# Shaping a minibinder for a bacterial DUF2383 domain-containing protein

Target sequence: MDKDQAFKNLIHLVQLDIDAVHAYDQAIKNIDVPAIKDQLLKFRDDHKRHVDELSPEITALGGTPPEFSKDFKGYLISGFTSLRSSTGTEGALKAMHSNEKMTNKNYDEAMTWSLPESAKAIVTKGFNDERIHIDYIARTLDKRTWEGMENTSSSSTLNP

Starting binder sequence: GPDEILAEALMEQIDEKFFELIYTMGRLPEGPKYIRKSERLLREIREKMAELRAVIERSGNKKAAKVLRVYEIFFKLTYKVFLKLKQ

Predicted starting complex, target first:
Amino acid sequence: MDKDQAFKNLIHLVQLDIDAVHAYDQAIKNIDVPAIKDQLLKFRDDHKRHVDELSPEITALGGTPPEFSKDFKGYLISGFTSLRSSTGTEGALKAMHSNEKMTNKNYDEAMTWSLPESAKAIVTKGFNDERIHIDYIARTLDKRTWEGMENTSSSSTLNP
Amino acid sequence: GPDEILAEALMEQIDEKFFELIYTMGRLPEGPKYIRKSERLLREIREKMAELRAVIERSGNKKAAKVLRVYEIFFKLTYKVFLKLKQ
Repeated sequence: MDKDQAFKNLIHLVQLDIDAVHAYDQAIKNIDVPAIKDQLLKFRDDHKRHVDELSPEITALGGTPPEFSKDFKGYLISGFTSLRSSTGTEGALKAMHSNEKMTNKNYDEAMTWSLPESAKAIVTKGFNDERIHIDYIARTLDKRTWEGMENTSSSSTLNP
Repeated sequence: GPDEILAEALMEQIDEKFFELIYTMGRLPEGPKYIRKSERLLREIREKMAELRAVIERSGNKKAAKVLRVYEIFFKLTYKVFLKLKQ
């Protein structure tokens, strides 16, 4: 992979992380369970850190990193997440699950790129972060923890 | 029942396609294949929304009906943005 293709690929990845930050900001507004909100804030911060770490790598390869600002994609991502979140906490989490499917797919592809060692290390760490994010959100949806301990006593009350 | 399972699957697919559409629209300057992909995604979303509507009408699923109204609002918005970016 030449330097032009490498920084273009990394620019795309950074843009996905920027858009994810915007999505998390909207989803968090609609979640009132502190433990879930706090966890999503950490995930939001992970995406911001990916932008901060990958941007110098883009510059080193001769590219110009994207600005961390809301563009039309950020507007649409924020709008979709806000509207989807208006259907409740479940809607907000489902929107973030679908967003994290997109980021996971792209980071999985990025693991196959021929990159300098410094960029490869950052991408590998980001890939691991994305797996943690989607696993937490999927489990939270499955267990419905915003409604309480959904895999606890109520699920064990199987009366004949 | 089967209609509740189908409604959930359709909503998951529609959510995923909306995110894919938005990211694809961000790549429109990279070539005409992204225009074609965006148009395909718009058609697919419209088709799945129609399927979801049919499921809601026969099952009376109020949760899914609320979500479908969200999809209708966002589809109109996204289509308008797509046309503006295409010009």

Every structure and binding outcome here comes from computation rather than measurement.

## Contacts along binder helices 1 and 3

The starting design is the first baseline. Its I22 lies against target K73, L76 and I77, and its K66 against target T87. What do I22→V and K66→Q do together?

Result: Predicted binding is about the same, and the baseline stays. Both new residues keep the old partners, suggesting that these contacts tolerate a smaller side chain at 22 and a neutral one at 66.

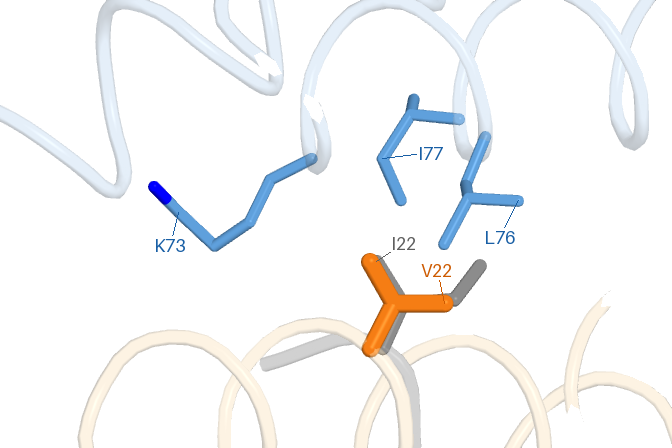
Binder I22→V, with the old side chain gray, the new one orange, and target K73, L76 and I77 blue. Here and below, any dashes link polar atoms that lie close in one sampled model; a bond that most other predictions lack is treated as absent in the text.

Binder I73 only grazes target L83. How does I73→M fare?

Result: The predicted effect is neutral, and the change is not kept. Methionine settles against L83 while binder F74 loses touch with it, so one contact may simply replace another.

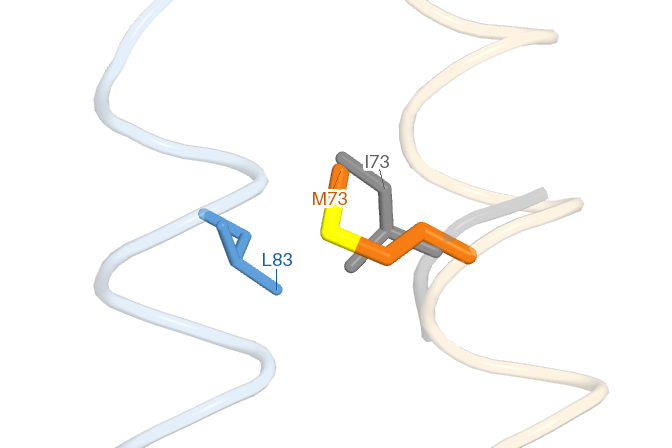
Binder I73→M beside target L83.

Next door, binder F74 rests on target L76, G79, F80 and L83. What if F74→Y is combined with I73→S?

Result: The modelled interface deteriorates, so the baseline stands. S73 has no steady target contact. Y74 hydrogen-bonds to the L76 backbone but loses G79 and L83. This greasy patch may disfavor polar groups, though neither change is isolated.

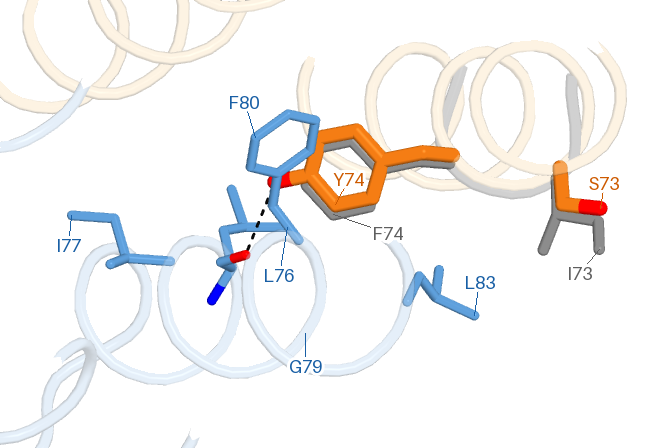
Binder F74→Y and I73→S with target L76, G79, F80 and L83.

Binder E16 forms a salt bridge with target K101, while binder K66 touches target T87. What follows from E16→V with K66→H?

Result: Predicted binding is stronger, and this mutant becomes the baseline. V16 gives up the salt bridge but fits against target S98 and K101, and H66 hydrogen-bonds to target S86. Either new interaction, or both, could explain the gain.

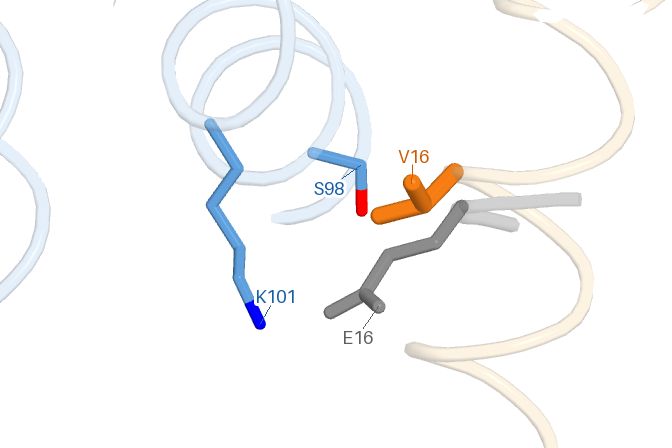
Binder E16→V with target S98 and K101.

## Helix 1 and the target's polar surface

Binder Y23 now touches target L16 and M102 and hydrogen-bonds to the backbone of target H12. What happens when Y23→G removes its side chain?

Result: Predicted affinity holds level, and the baseline keeps Y23. Glycine merely brushes target K73, so the ring's contacts seem to contribute little on balance.

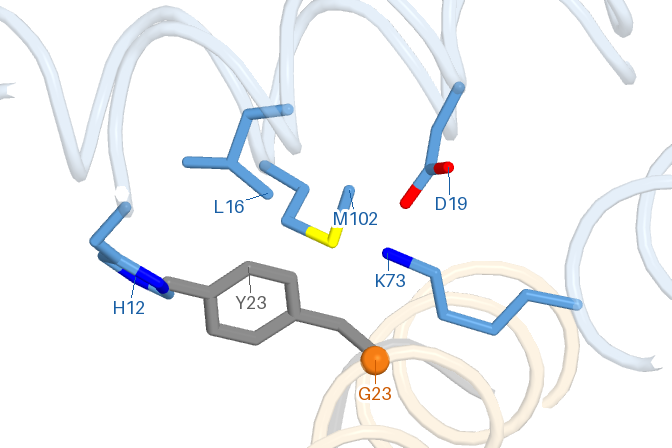
Binder Y23→G with target H12, L16, K73 and M102.

Binder V16 sits against target S98 and K101. Does swapping a methyl for a hydroxyl, V16→T, matter?

Result: The modelled interface is about as good as before, and V16 stays. Threonine trades the nonpolar contacts for a hydrogen bond to K101, apparently an even exchange.

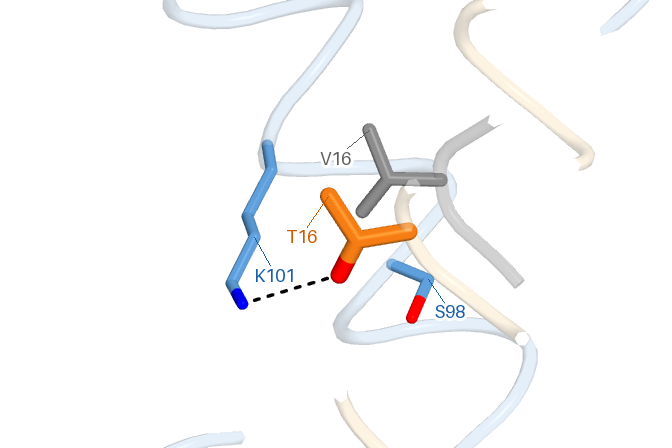
Binder V16→T with target S98 and K101.

Binder E30 hydrogen-bonds to target H12. What does E30→L do?

Result: The change is predicted to weaken binding and is dropped. Leucine leans on H12, but its side chain cannot hydrogen-bond. A greasy residue may be a poor match for this polar edge.

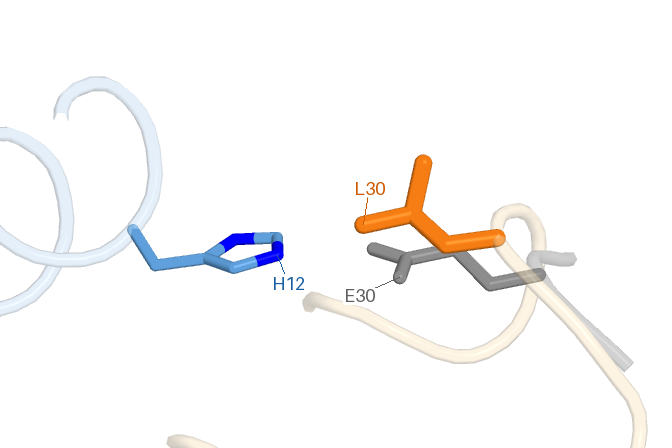
Binder E30→L beside target H12.

## Small side chains on helix 3

Binder T78 makes only glancing contact with target L76. What comes of T78→V?

Result: The modelled interface improves, and V78 joins the baseline. Valine also scarcely reaches L76, so direct contact does not explain the gain. Binder F74 regains contact with target L83, hinting that a nonpolar neighbor helps position its ring.

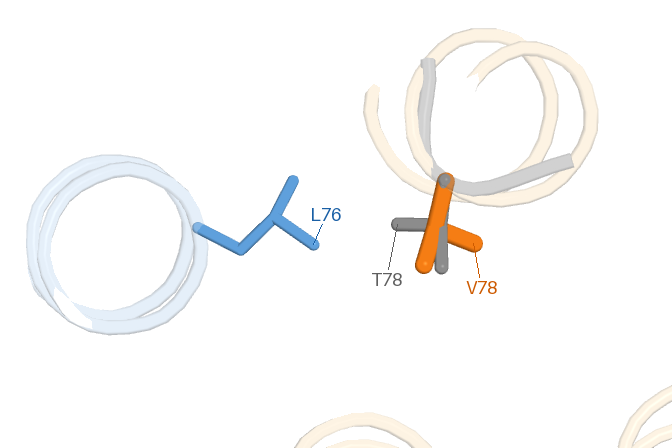
Binder T78→V near target L76.

Binder V67 nestles against target R84. How does V67→A compare?

Result: Predicted binding is weaker, so V67 remains. Alanine has no steady target contact and is probably too short to reach the arginine. Binder Y71 now meets R84, evidently without making up the loss.

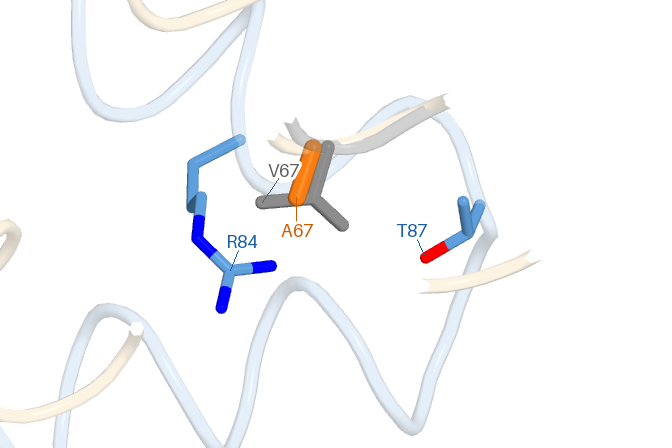
Binder V67→A with target R84 and T87.

## The binding face of helix 1

In this baseline, binder Y23 rests against target L16. What is the effect of Y23→Q?

Result: Expected affinity is essentially unchanged, as is the baseline. Glutamine hydrogen-bonds to target N106 instead. Together with the glycine mutant, this suggests a permissive position.

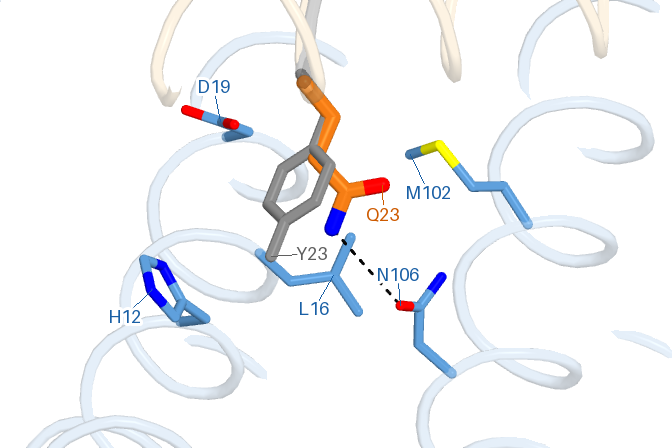
Binder Y23→Q with target L16, M102 and N106.

Binder F18 contacts target F80, and binder E30 hydrogen-bonds to target H12. How do F18→W and E30→R fare together?

Result: Predicted binding hardly shifts, and neither is kept. W18 still meets F80, while R30 finds no steady partner. Unless tryptophan masks a cost, the H12 bond is dispensable, and its loss alone would not explain the E30→L outcome.

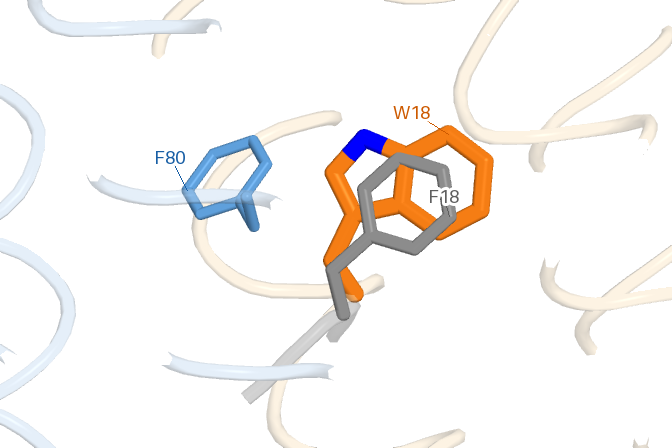
Binder F18→W beside target F80.

Binder D15 touches target F80, salt-bridges to target R84 and hydrogen-bonds to target S98. What does D15→S bring?

Result: The predicted effect is negligible, and D15 stays. Serine loses the salt bridge but keeps the F80 contact and the S98 bond, which may be enough here.

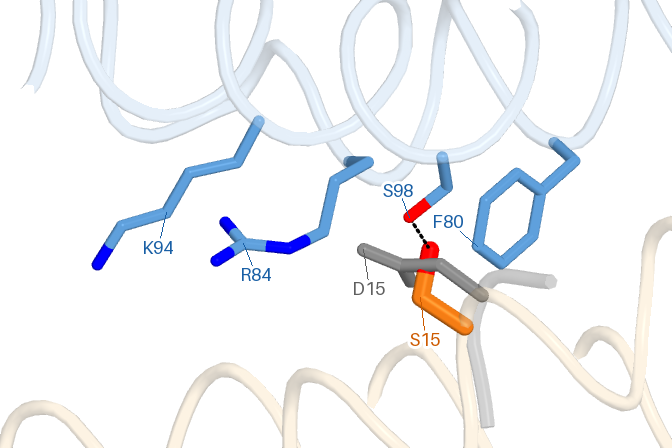
Binder D15→S with target F80, R84 and S98.

Binder E12 lies along target K101 and pairs with its charge. Does shortening it through E12→D make a difference?

Result: The mutant matches the baseline in predicted binding and is set aside. Aspartate forms a salt bridge with target K94 instead, so either lysine seems an adequate partner.

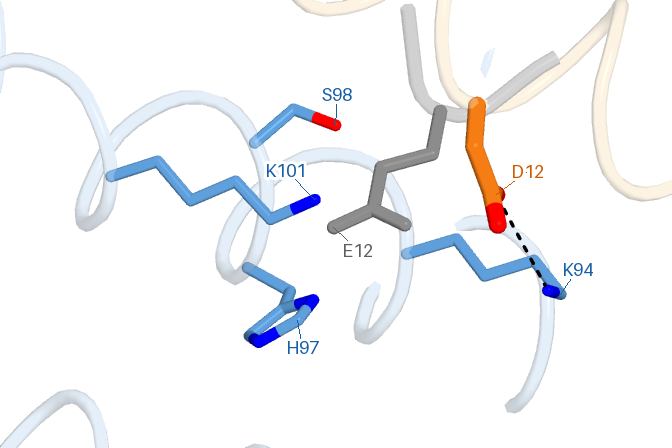
Binder E12→D with target K94 and K101.

Binder G26 lightly brushes target F72 and K73, while binder R27 touches and hydrogen-bonds to target H12. What happens with G26→R and R27→I?

Result: Predicted binding is far weaker, and both are discarded. R26 contacts target Q15 and K73 and salt-bridges to target D19 and D71, while I27 touches H12 without the hydrogen bond. Binder D15, I22 and M25 lose contact with target F80, K73 and F72, respectively. The bulky arginine may displace helix 1 despite its salt bridges, but the two changes cannot be separated.

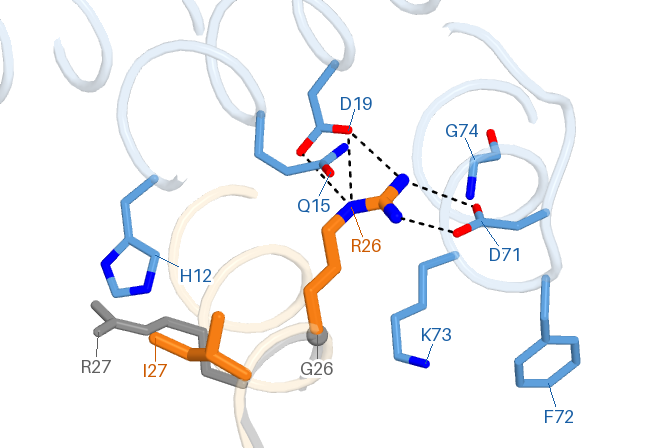
Binder G26→R and R27→I with target H12, Q15, D19, D71 and K73.

Binder D15 engages target F80, R84 and S98, whereas binder E20 only skims target M102 and K105. What about D15→Q with E20→P?

Result: The pair is expected to reduce affinity and is not adopted. Q15 loses the salt bridge but hydrogen-bonds to target R84, S98 and the K94 backbone, and P20 meets M102. Since serine at 15 manages without that bridge, proline straining the helix is a plausible cause, though glutamine may contribute.

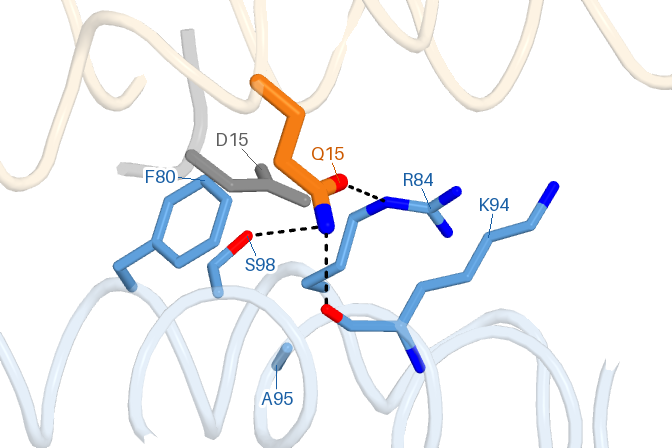
Binder D15→Q with target F80, R84, K94 and S98.

Binder V16 still lies against target S98 and K101. How does V16→D compare?

Result: The predicted effect is positive, and D16 enters the baseline. Aspartate hydrogen-bonds to S98 while both touching K101 and forming a salt bridge with it. A short acid seems to satisfy both partners in a way that glutamate, valine and threonine do not.

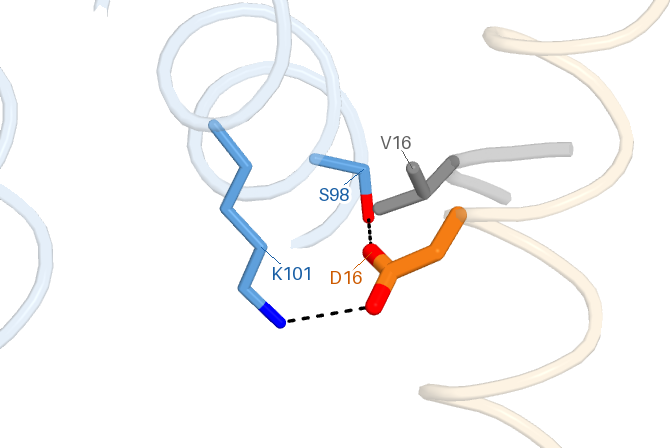
Binder V16→D with target S98 and K101.

## Helix 3 beside target L83

Binder V70 touches target L83. What does the extra carbon of V70→I do?

Result: Predicted binding stays much the same, so V70 is retained. Isoleucine meets the same leucine and no new partner, suggesting that valine already fills the space.

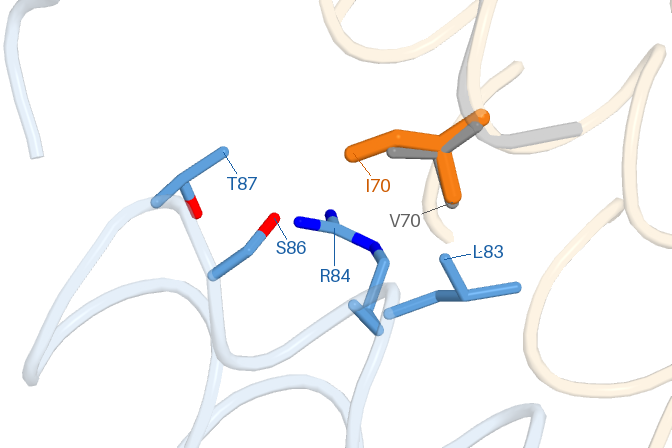
Binder V70→I with target L83, R84, S86 and T87.

## The whole interface

The best design carries E16→D, K66→H and T78→V relative to the start. Its predicted binding is far stronger, and its interface is modelled with confidence.

Final binder sequence: GPDEILAEALMEQIDDKFFELIYTMGRLPEGPKYIRKSERLLREIREKMAELRAVIERSGNKKAAHVLRVYEIFFKLVYKVFLKLKQ

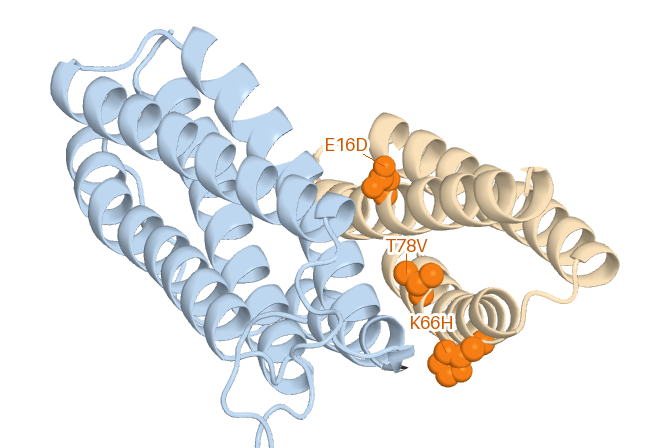
The final complex, with the target pale blue, the binder pale orange and side chains that differ from the start as orange spheres.

The predictions favor a nonpolar binder face over target F72, L76, I77, F80 and L83. Binder F18, F19, I22 and M25 supply it from helix 1, and V70, Y71, F74, L77, V81 and L85 from helix 3, although several of these are never varied. Valine is preferred to threonine at binder position 78, and to alanine at 67, where it reaches target R84.

Around that core, the models favor a short acid at binder position 16, serving both target S98 and K101. Histidine at binder position 66 offers a hydrogen bond to target S86, though its separate worth is untested. Binder position 12 accepts either acid, 15 accepts aspartate or serine, and 23 tolerates very different sizes.

The predictions argue against leucine at binder position 30 and against three paired changes: serine at 73 with tyrosine at 74, glutamine at 15 with a mid-helix proline at 20, and above all a bulky arginine at 26 with isoleucine at 27.